Design review of a minibinder against ribosomal protein uL18

The starting design was a 69-residue minibinder that lay with its first helix, a loop and its third strand against bacterial uL18, a protein of the large ribosomal subunit.

Target: MMAKESRNKKRTRRHGRVRKKVSGTAERPRLNVFRSLNQIYAQVIDDERGHTITTVSTLEQAIQSKLKGLNKTEQAALVGQELAKKAKKEGIKVVVFDRGGFRYHGRIKALAEAAREAGLEF

Starting design: DEEIERVMEEANEEALEFIKKQGEKGIVRYTKYIYIKKDGKLLQLKQRFEFRNGLPYDPYYRVEELEEQ

In silico complex, binder last:
């Protein structure tokens, strides 16, 4: 008898990552990161209200002059720094970090470390 | 897996371009399936996108190994 169902279960269990469920609140909102080939977005989200409290991205004109001469990792750090500044103005100090499906390295790590250095706790 | 992350980056970039064309108002959701051959294995990457007023929200992905060969 073919063990096709067994192989399907086995392959399902051998999946790569199932994305971790991360949810934020008004007191501890979610810092979400979206990374594309050329862009990086960071958002502070109150998942209870379905509301983005603040955002910073490499597409914003207000930040683009600051991006000149920076490589992608440096740009991610700048985004993290700017997000922390905006979050503090909104009264946010503590967040839950959401990697957006990417591993904690490279641009994701640079963004997170810069946000921490600028005062966000997570 | 750098290959998976690169495919995700490309898909995310395509999604941003798609949203620009659609108009950035409201909620737009869609799912994309991408197939990757790696080390003799066939992997299925499922990505669900949600955009709220043109901004990415809660991106989701799942990788499943289908069958050898």
């Amino acid at each position: 008898m073919m063990a096709k169902e067994s192989r399907n279960k086995k392959r399902t269990r051998r999946h790569g990552r199932v994305r971790k469920k991360v949810s934020g609140t008004a007191e501890r909102p979610r810092l979400n990161v979206f990374r594309s080939l050329n862009q990086i977005y960071a958002q502070v989200i109150d998942d209870e209200r379905g509301h983005t409290i603040t955002t910073v991205s490499t597409l914003e004109q207000a930040i683009q002059s600051k991006l000149k001469g920076l490589n992608k990792t440096e740009q991610a750090a700048l985004v993290g720094q700017e997000l922390a500044k905006k979050a503090k103005k909104e009264g946010i100090k503590v967040v839950v970090f959401d990697r957006g499906g990417f591993r904690y390295h490279g641009r994701i790590k640079a963004l997170a470390e810069a946000a921490r250095e600028a005062g966000l706790e997570f | 897996d750098e290959e998976i992350e690169r495919v995700m980056e490309e898909a995310n970039e395509e999604a941003l371009e798609f949203i620009k064309k659609q108009g950035e108002k409201g909620i737009v959701r869609y799912t994309k399936y991408i197939y990757i051959k790696k080390d003799g294995k066939l992997l299925q990457l499922k990505q669900r996108f949600e955009f709220r007023n043109g901004l990415p929200y809660d991106p989701y992905y799942r990788v499943e190994e289908l069958e050898e060969q």

All structures and binding outcomes here were predicted by computation, and none came from an experiment. Target residues are always labelled as such, and all others are the binder's.

Along the helix, Glu5 and Glu9 formed salt bridges with target arginines, while Asn12 and Glu13 hydrogen-bonded to the target backbone between Arg35 and Asn38. Met8 lay against target Phe102, and Leu16 against target Phe34. The loop from Leu55 to Pro59 crossed the target's sheet, and the third strand ran past target Arg14 and His15. Each variant was made from and compared with the best design so far, called the incumbent.

1. Asn12Glu, Pro56Leu and Pro59Ile together were predicted to destabilize the complex. Asn12 had hydrogen-bonded to the backbone of target Arg35, while Pro56 and Pro59 had rested on target Phe34 and Gly100 respectively. The variant could not be placed reliably. Losing an amide donor or loosening the loop may have hurt, but the effects could not be separated.

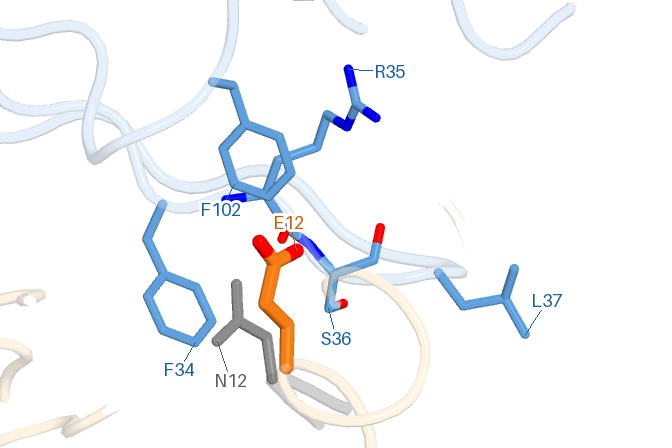
Asn12Glu is laid onto the earlier pose, with the old side chain gray, the new one orange and target residues, including Phe34, Arg35 and Ser36, blue. Each close-up shows one of several predicted models, with close polar atoms joined by dashes; the discussion ignores those that don't recur across predictions.

2. Phe49Leu was predicted to stabilize the complex and was carried forward. In the second strand, phenylalanine had made no lasting contact with the target, whereas leucine met target Phe34. The smaller, aliphatic side chain probably fitted better beside that ring. Tyr57 also gained contact with target Gly50 and His51, although Pro59 and Tyr61 left target Gly100 and Gly101.

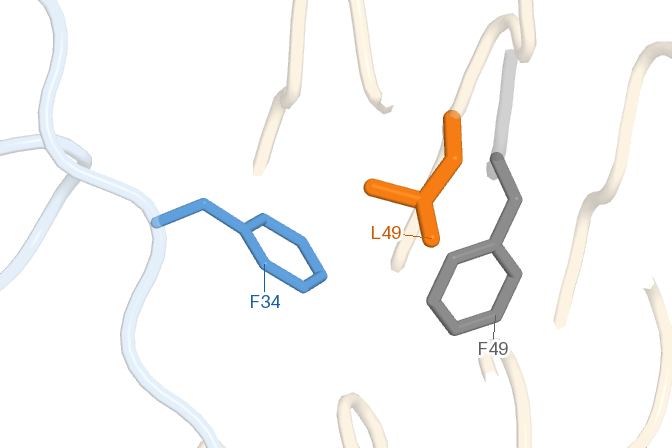
Phe49Leu is shown with target Phe34.

3. Gln44Arg left predicted stability about the same, and the incumbent stood. Neither side chain at this second-strand position engaged the target consistently, which may be why the added charge mattered little.

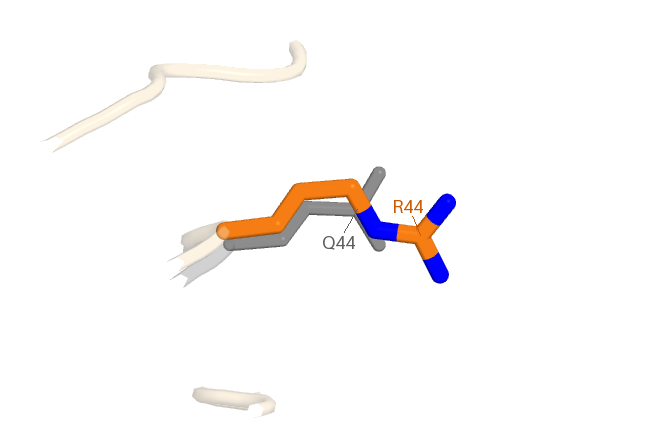
Gln44Arg is shown with no target residue close enough to draw.

4. The combination of Glu13Asp, Tyr57Lys and Gln69Trp was predicted to destabilize the complex. The shorter Asp13 kept hydrogen bonds to target Ser36 and the Leu37 backbone but no longer reached target Asn38. Tyr57 had lain against target Ile45, Gly50 and His51, while lysine only grazed target Gln43 and Gly50. Trp69 lost the contact glutamine had made with target Lys10. The lost reach and the lost aromatic surface were both plausible causes.

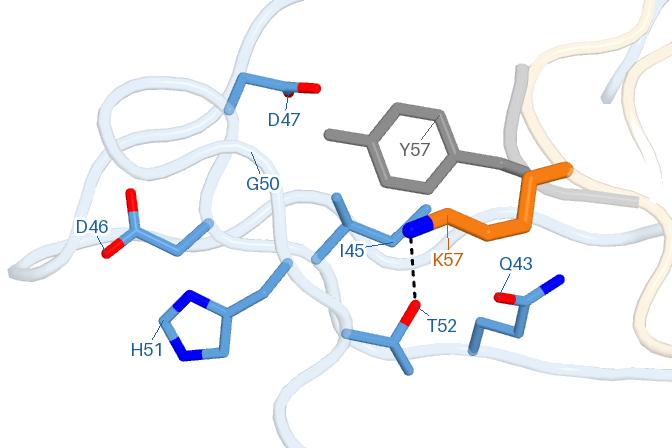
Tyr57Lys is shown with target Gln43, Ile45, Gly50 and His51.

5. Asn12Asp, Glu13Tyr and Glu67Asn were predicted to destabilize the complex strongly. No dependable binding arrangement emerged. Glu67 had only brushed the target, so the helix mutations were the likelier cause. Aspartate lacks the hydrogen-bond donor of asparagine, and tyrosine cannot reproduce the carboxylate that had sat against the target's Ser36 to Asn38 loop.

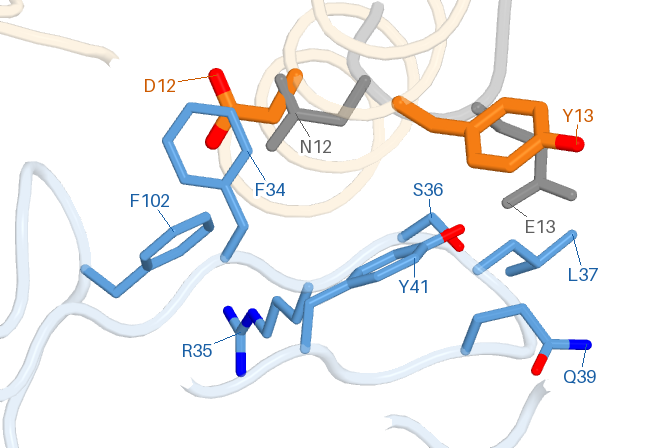
Asn12Asp and Glu13Tyr appear beside target Phe34, Arg35, Ser36 and Leu37.

6. With Glu10Leu, Glu13Lys and Pro56Leu, the prediction was a large destabilization. Glu10 had touched target Leu37, and Pro56 had sat against target Phe34 and Tyr41, but the variant's position was too uncertain to assign new contacts. Lys13 put a positive charge where the target loop offered hydrogen-bond donors, a likely mismatch that was not tested alone.

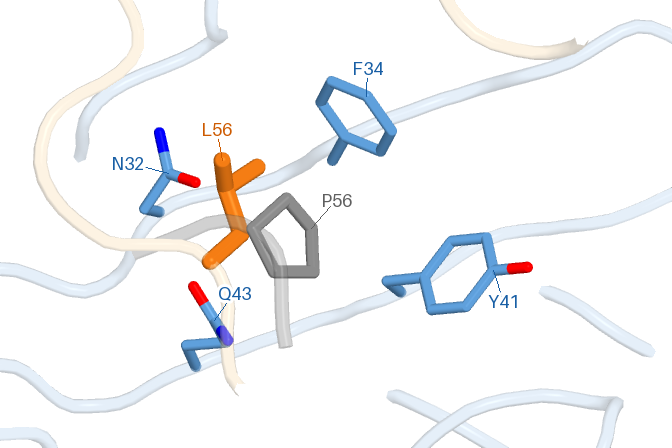
Pro56Leu is shown with target Asn32, Phe34, Tyr41 and Gln43.

7. Met8Ile alone was predicted to destabilize the complex. Methionine had reached from the helix to both target Gly101 and Phe102, and isoleucine kept only the latter contact. The shorter, branched side chain apparently covered less of this target loop.

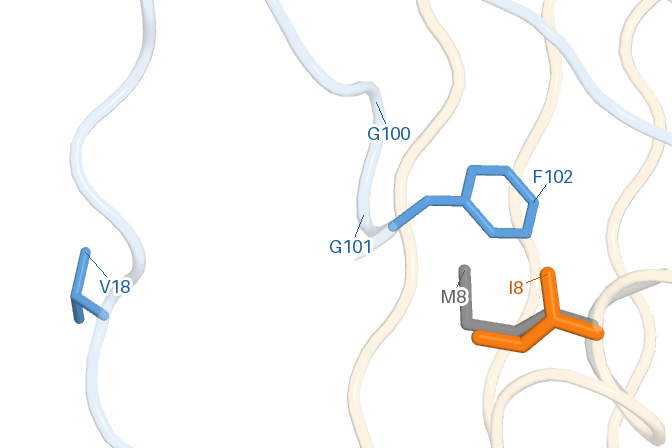
Met8Ile appears with target Val18, Gly100, Gly101 and Phe102.

8. Pro56Tyr was predicted to destabilize the complex, leaving the binder without a well-defined placement. Proline had fitted against target Phe34 and Tyr41 while its backbone hydrogen-bonded to target Gln43. Its compact ring probably helped shape the loop for that site, which a bulky tyrosine with a freer backbone would do less well.

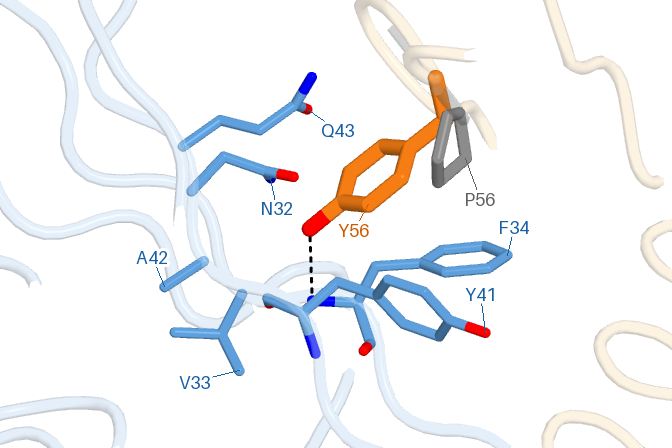
Pro56Tyr is shown among target Asn32, Phe34, Tyr41 and Gln43.

9. Glu9Asp was predicted to stabilize the complex greatly, and this variant became the incumbent. Aspartate kept the salt bridges to target Arg35 and Arg107 and the backbone hydrogen bond with target Leu37, while giving up packing against target Arg35 and Phe102. Elsewhere, Tyr61 gained target Phe102, Leu55 gained target Gln43, and Met8 lost target Gly101. A shorter acid may hold the same charge pairs with less loss of flexibility, though the contacts did not explain the size of the gain.

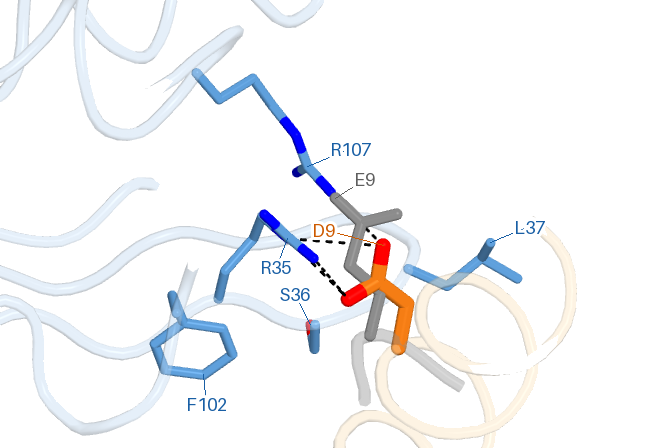
Glu9Asp is shown with target Arg35, Ser36, Leu37, Phe102 and Arg107.

10. Asn12Trp was predicted to destabilize the complex severely. Tryptophan lay against target Phe34 and Tyr41 but lost the hydrogen bond to the backbone of target Arg35. The binder moved, breaking the salt bridges from Asp9 to target Arg35 and from Glu5 to target Arg103. The site seemed to need a small polar residue for the helix to seat closely.

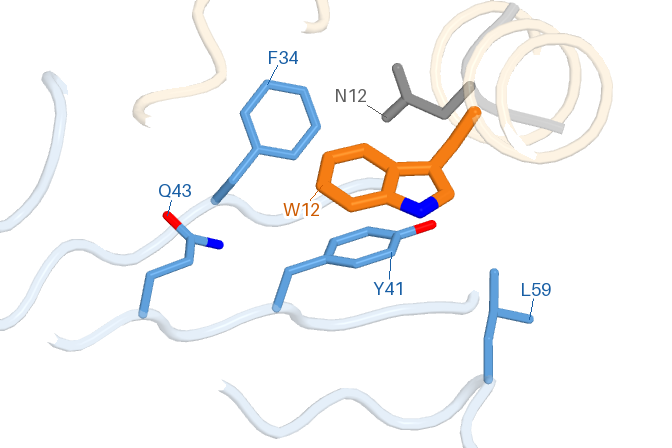
Asn12Trp is shown with target Phe34, Tyr41, Gln43 and Leu59, the old binder laid onto the new pose.

11. Together, Glu13Lys, Leu55Arg and Pro56Leu were predicted to be strongly destabilizing. No trustworthy pose remained. Glu13 had held the target's Ser36 to Asn38 loop, Leu55 had covered target Tyr41, Gln43 and Thr55, and Pro56 had met target Phe34. Disturbing both patches while adding positive charge against a basic target probably compounded the cost.

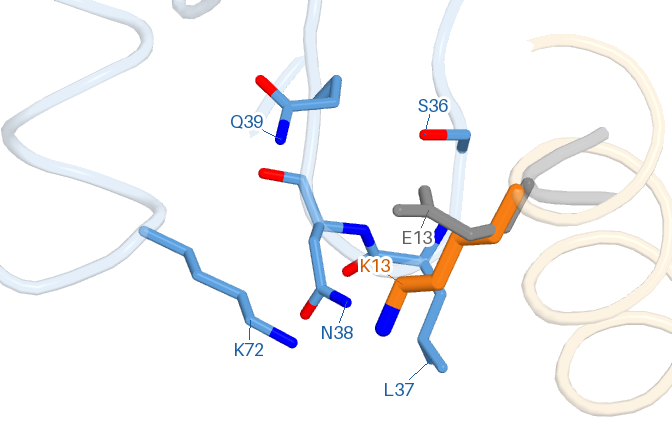
Glu13Lys is laid onto the earlier pose beside target Ser36, Leu37, Asn38 and Lys72.

12. Leu55Arg, Pro56Leu and Arg62Glu were predicted to destabilize the complex sharply. Of the former Leu55 partners, arginine kept only target Thr55, and Glu62 left target Arg14 and scarcely reached target Arg17. Leu56 retained the contacts of proline, but the binder shifted and Tyr57 came off target Ile45. Poorer seating of the whole loop may have mattered more than any single side chain.

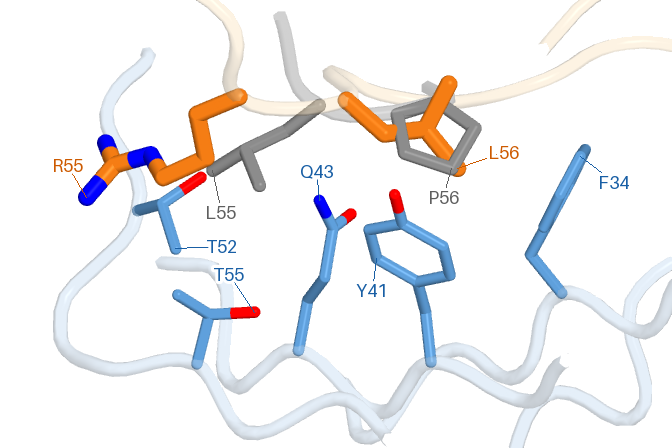
Pro56Leu and Leu55Arg appear with target Phe34, Tyr41, Gln43, Thr52 and Thr55.

13. Met8Ile, Leu16Met and Gln44Arg were jointly predicted to stabilize the complex, and all three were carried forward. Met16 kept target Phe34 and Tyr41 but not Gln39, Ile8 only skimmed target Phe102, and Arg44 came near the like charge of target Arg11. The gain may have come from a shift of the binder, in which Tyr57 formed hydrogen bonds with target Arg30 and Thr52. Met8Ile and Gln44Arg had not helped singly, which hinted at Leu16Met, but those tests used an earlier incumbent and Leu16Met was never isolated.

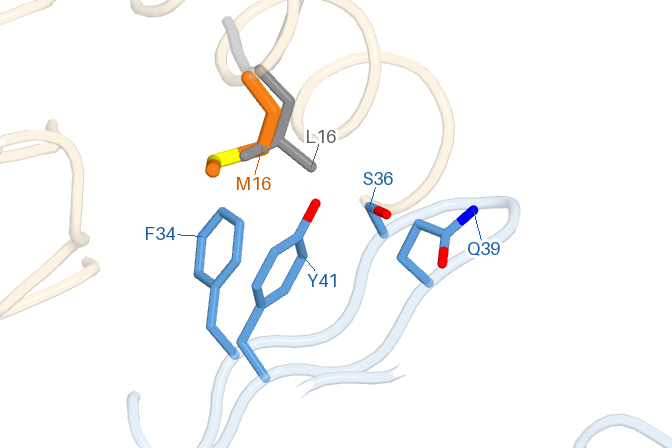
Leu16Met is shown with target Phe34, Ser36, Gln39 and Tyr41.

14. Arg62Gln made no appreciable difference to predicted stability and was not kept. Arginine had lain against target Arg14 despite their like charges, and glutamine made only glancing contact with target Arg14 and Gly16. Relief of repulsion may have offset the lost packing.

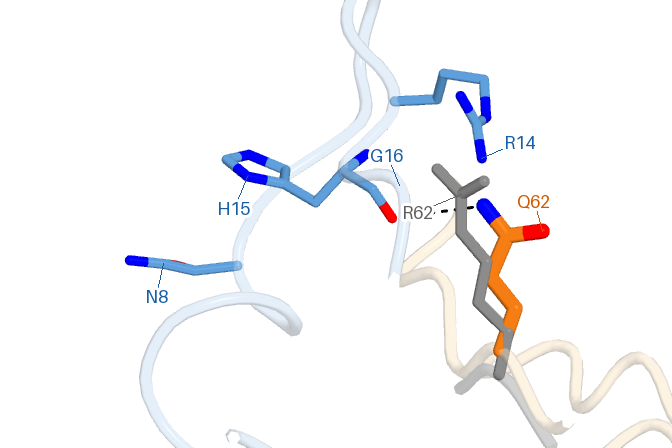
Arg62Gln appears beside target Arg14, His15 and Gly16.

15. Leu49Ala was predicted to destabilize the complex greatly. Alanine did not reach target Phe34, and Tyr57 lost its hydrogen bonds to target Thr52. Taken with the earlier phenylalanine, this suggested that position 49 needed a hydrophobic side chain of intermediate size.

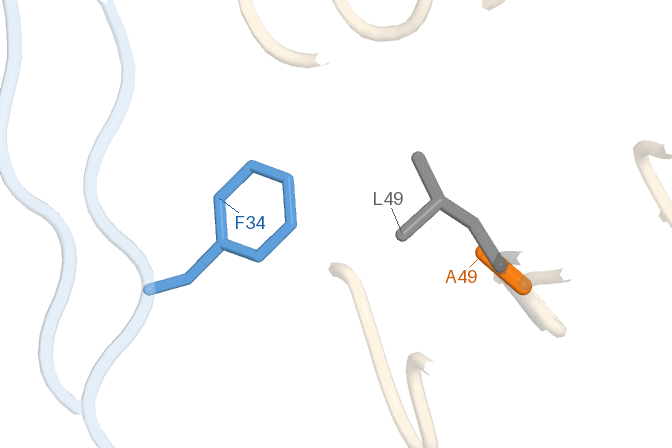
Leu49Ala is shown with target Phe34.

16. For Glu5Asn, Asn12Asp and Glu13Tyr, a large destabilization was predicted, and the binder could not be positioned with confidence. Asparagine removed the charge that had paired Glu5 with target Arg35, and the other mutations replaced the side chains bonded to the target backbone. That pair had also appeared in variant 5 with a similar result, making it the leading suspect.

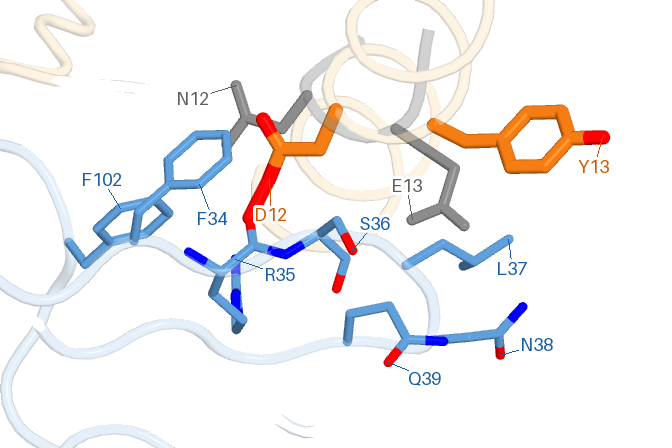
Asn12Asp and Glu13Tyr are shown with target Phe34, Arg35, Ser36, Leu37 and Asn38.

17. Asp9Glu, Arg44Glu and Glu65Trp were predicted to destabilize the complex strongly. Glu9 made the same contacts as aspartate, Glu44 had no persistent partner, and position 65 remained at the fringe. Tyr57 lost its hydrogen bonds to target Thr52, but the contacts otherwise explained little. Variant 9 made the longer acid at position 9 the most likely cause.

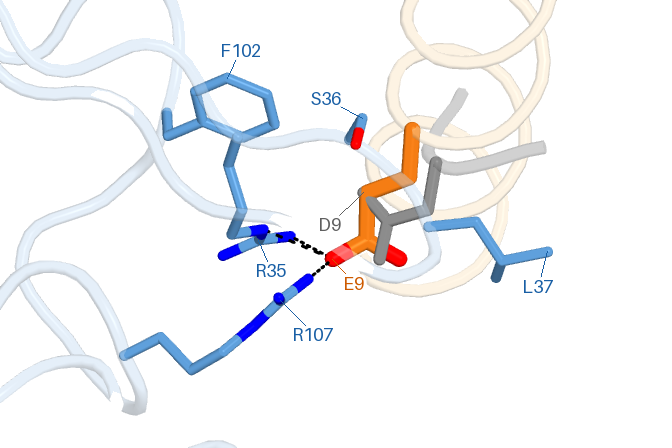
Asp9Glu appears with target Arg35, Ser36, Leu37, Phe102 and Arg107.

18. Glu64Arg was predicted to leave stability essentially unchanged, so the incumbent stayed. The salt bridge to target Arg11 gave way to a faint contact with target Lys4. The binder shifted and Arg44 no longer sat near target Arg11, which may have compensated.

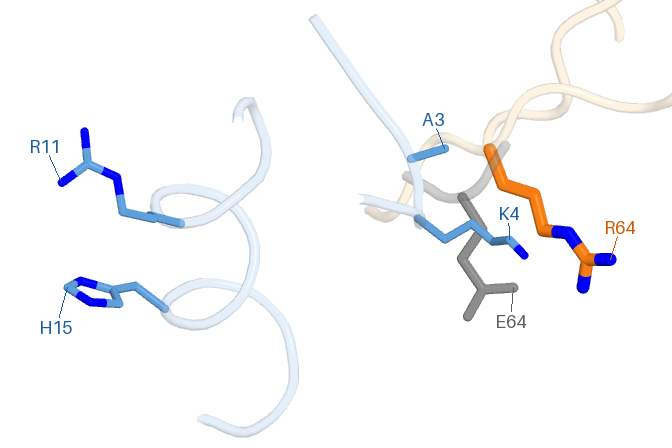
Glu64Arg is shown with target Ala3, Lys4, Arg11 and His15.

The best design was variant 13, which carried Met8Ile, Glu9Asp, Leu16Met, Gln44Arg and Phe49Leu. Its interface was modelled with confidence, and its complex was predicted to be far more stable than that of the starting design.

Final design: DEEIERVIDEANEEAMEFIKKQGEKGIVRYTKYIYIKKDGKLLRLKQRLEFRNGLPYDPYYRVEELEEQ

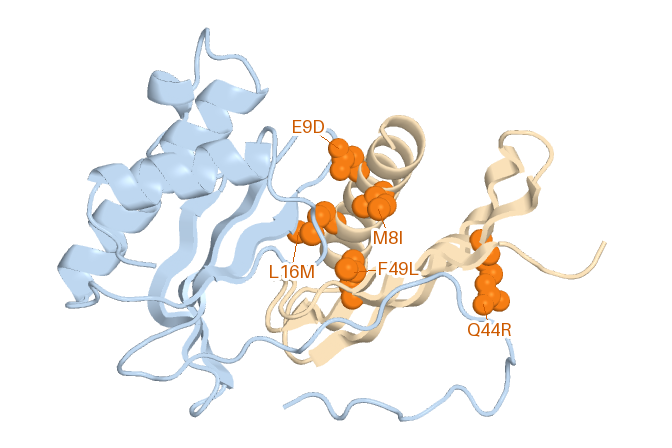
The final complex is shown with the target pale blue, the binder pale orange and the side chains that differ from the start as orange spheres.

The predictions favored an acidic helix fitted closely to the target's Arg35 to Asn38 segment. Aspartate suited position 9 better than glutamate, pairing with target Arg35 and Arg107, and Glu5 also paired with target Arg35. Position 12 favored the small amide of asparagine. Position 13 appeared to need the charge and reach of glutamate, although it was only changed alongside other positions.

They also favored a nonpolar cluster around target Phe34, with leucine at 49, proline at 56 and a flexible hydrophobic residue such as methionine at 16. Leu55 and Tyr57 extended the interface across the target's sheet, again with support only from combined mutations. Positions 44, 62 and 64 tolerated the single changes tried. The changes to avoid, by these predictions, were bulk at 12 or 56, an aromatic or very small residue at 49, a longer acid at 9, and probably positive charge at 13, 55 or 57.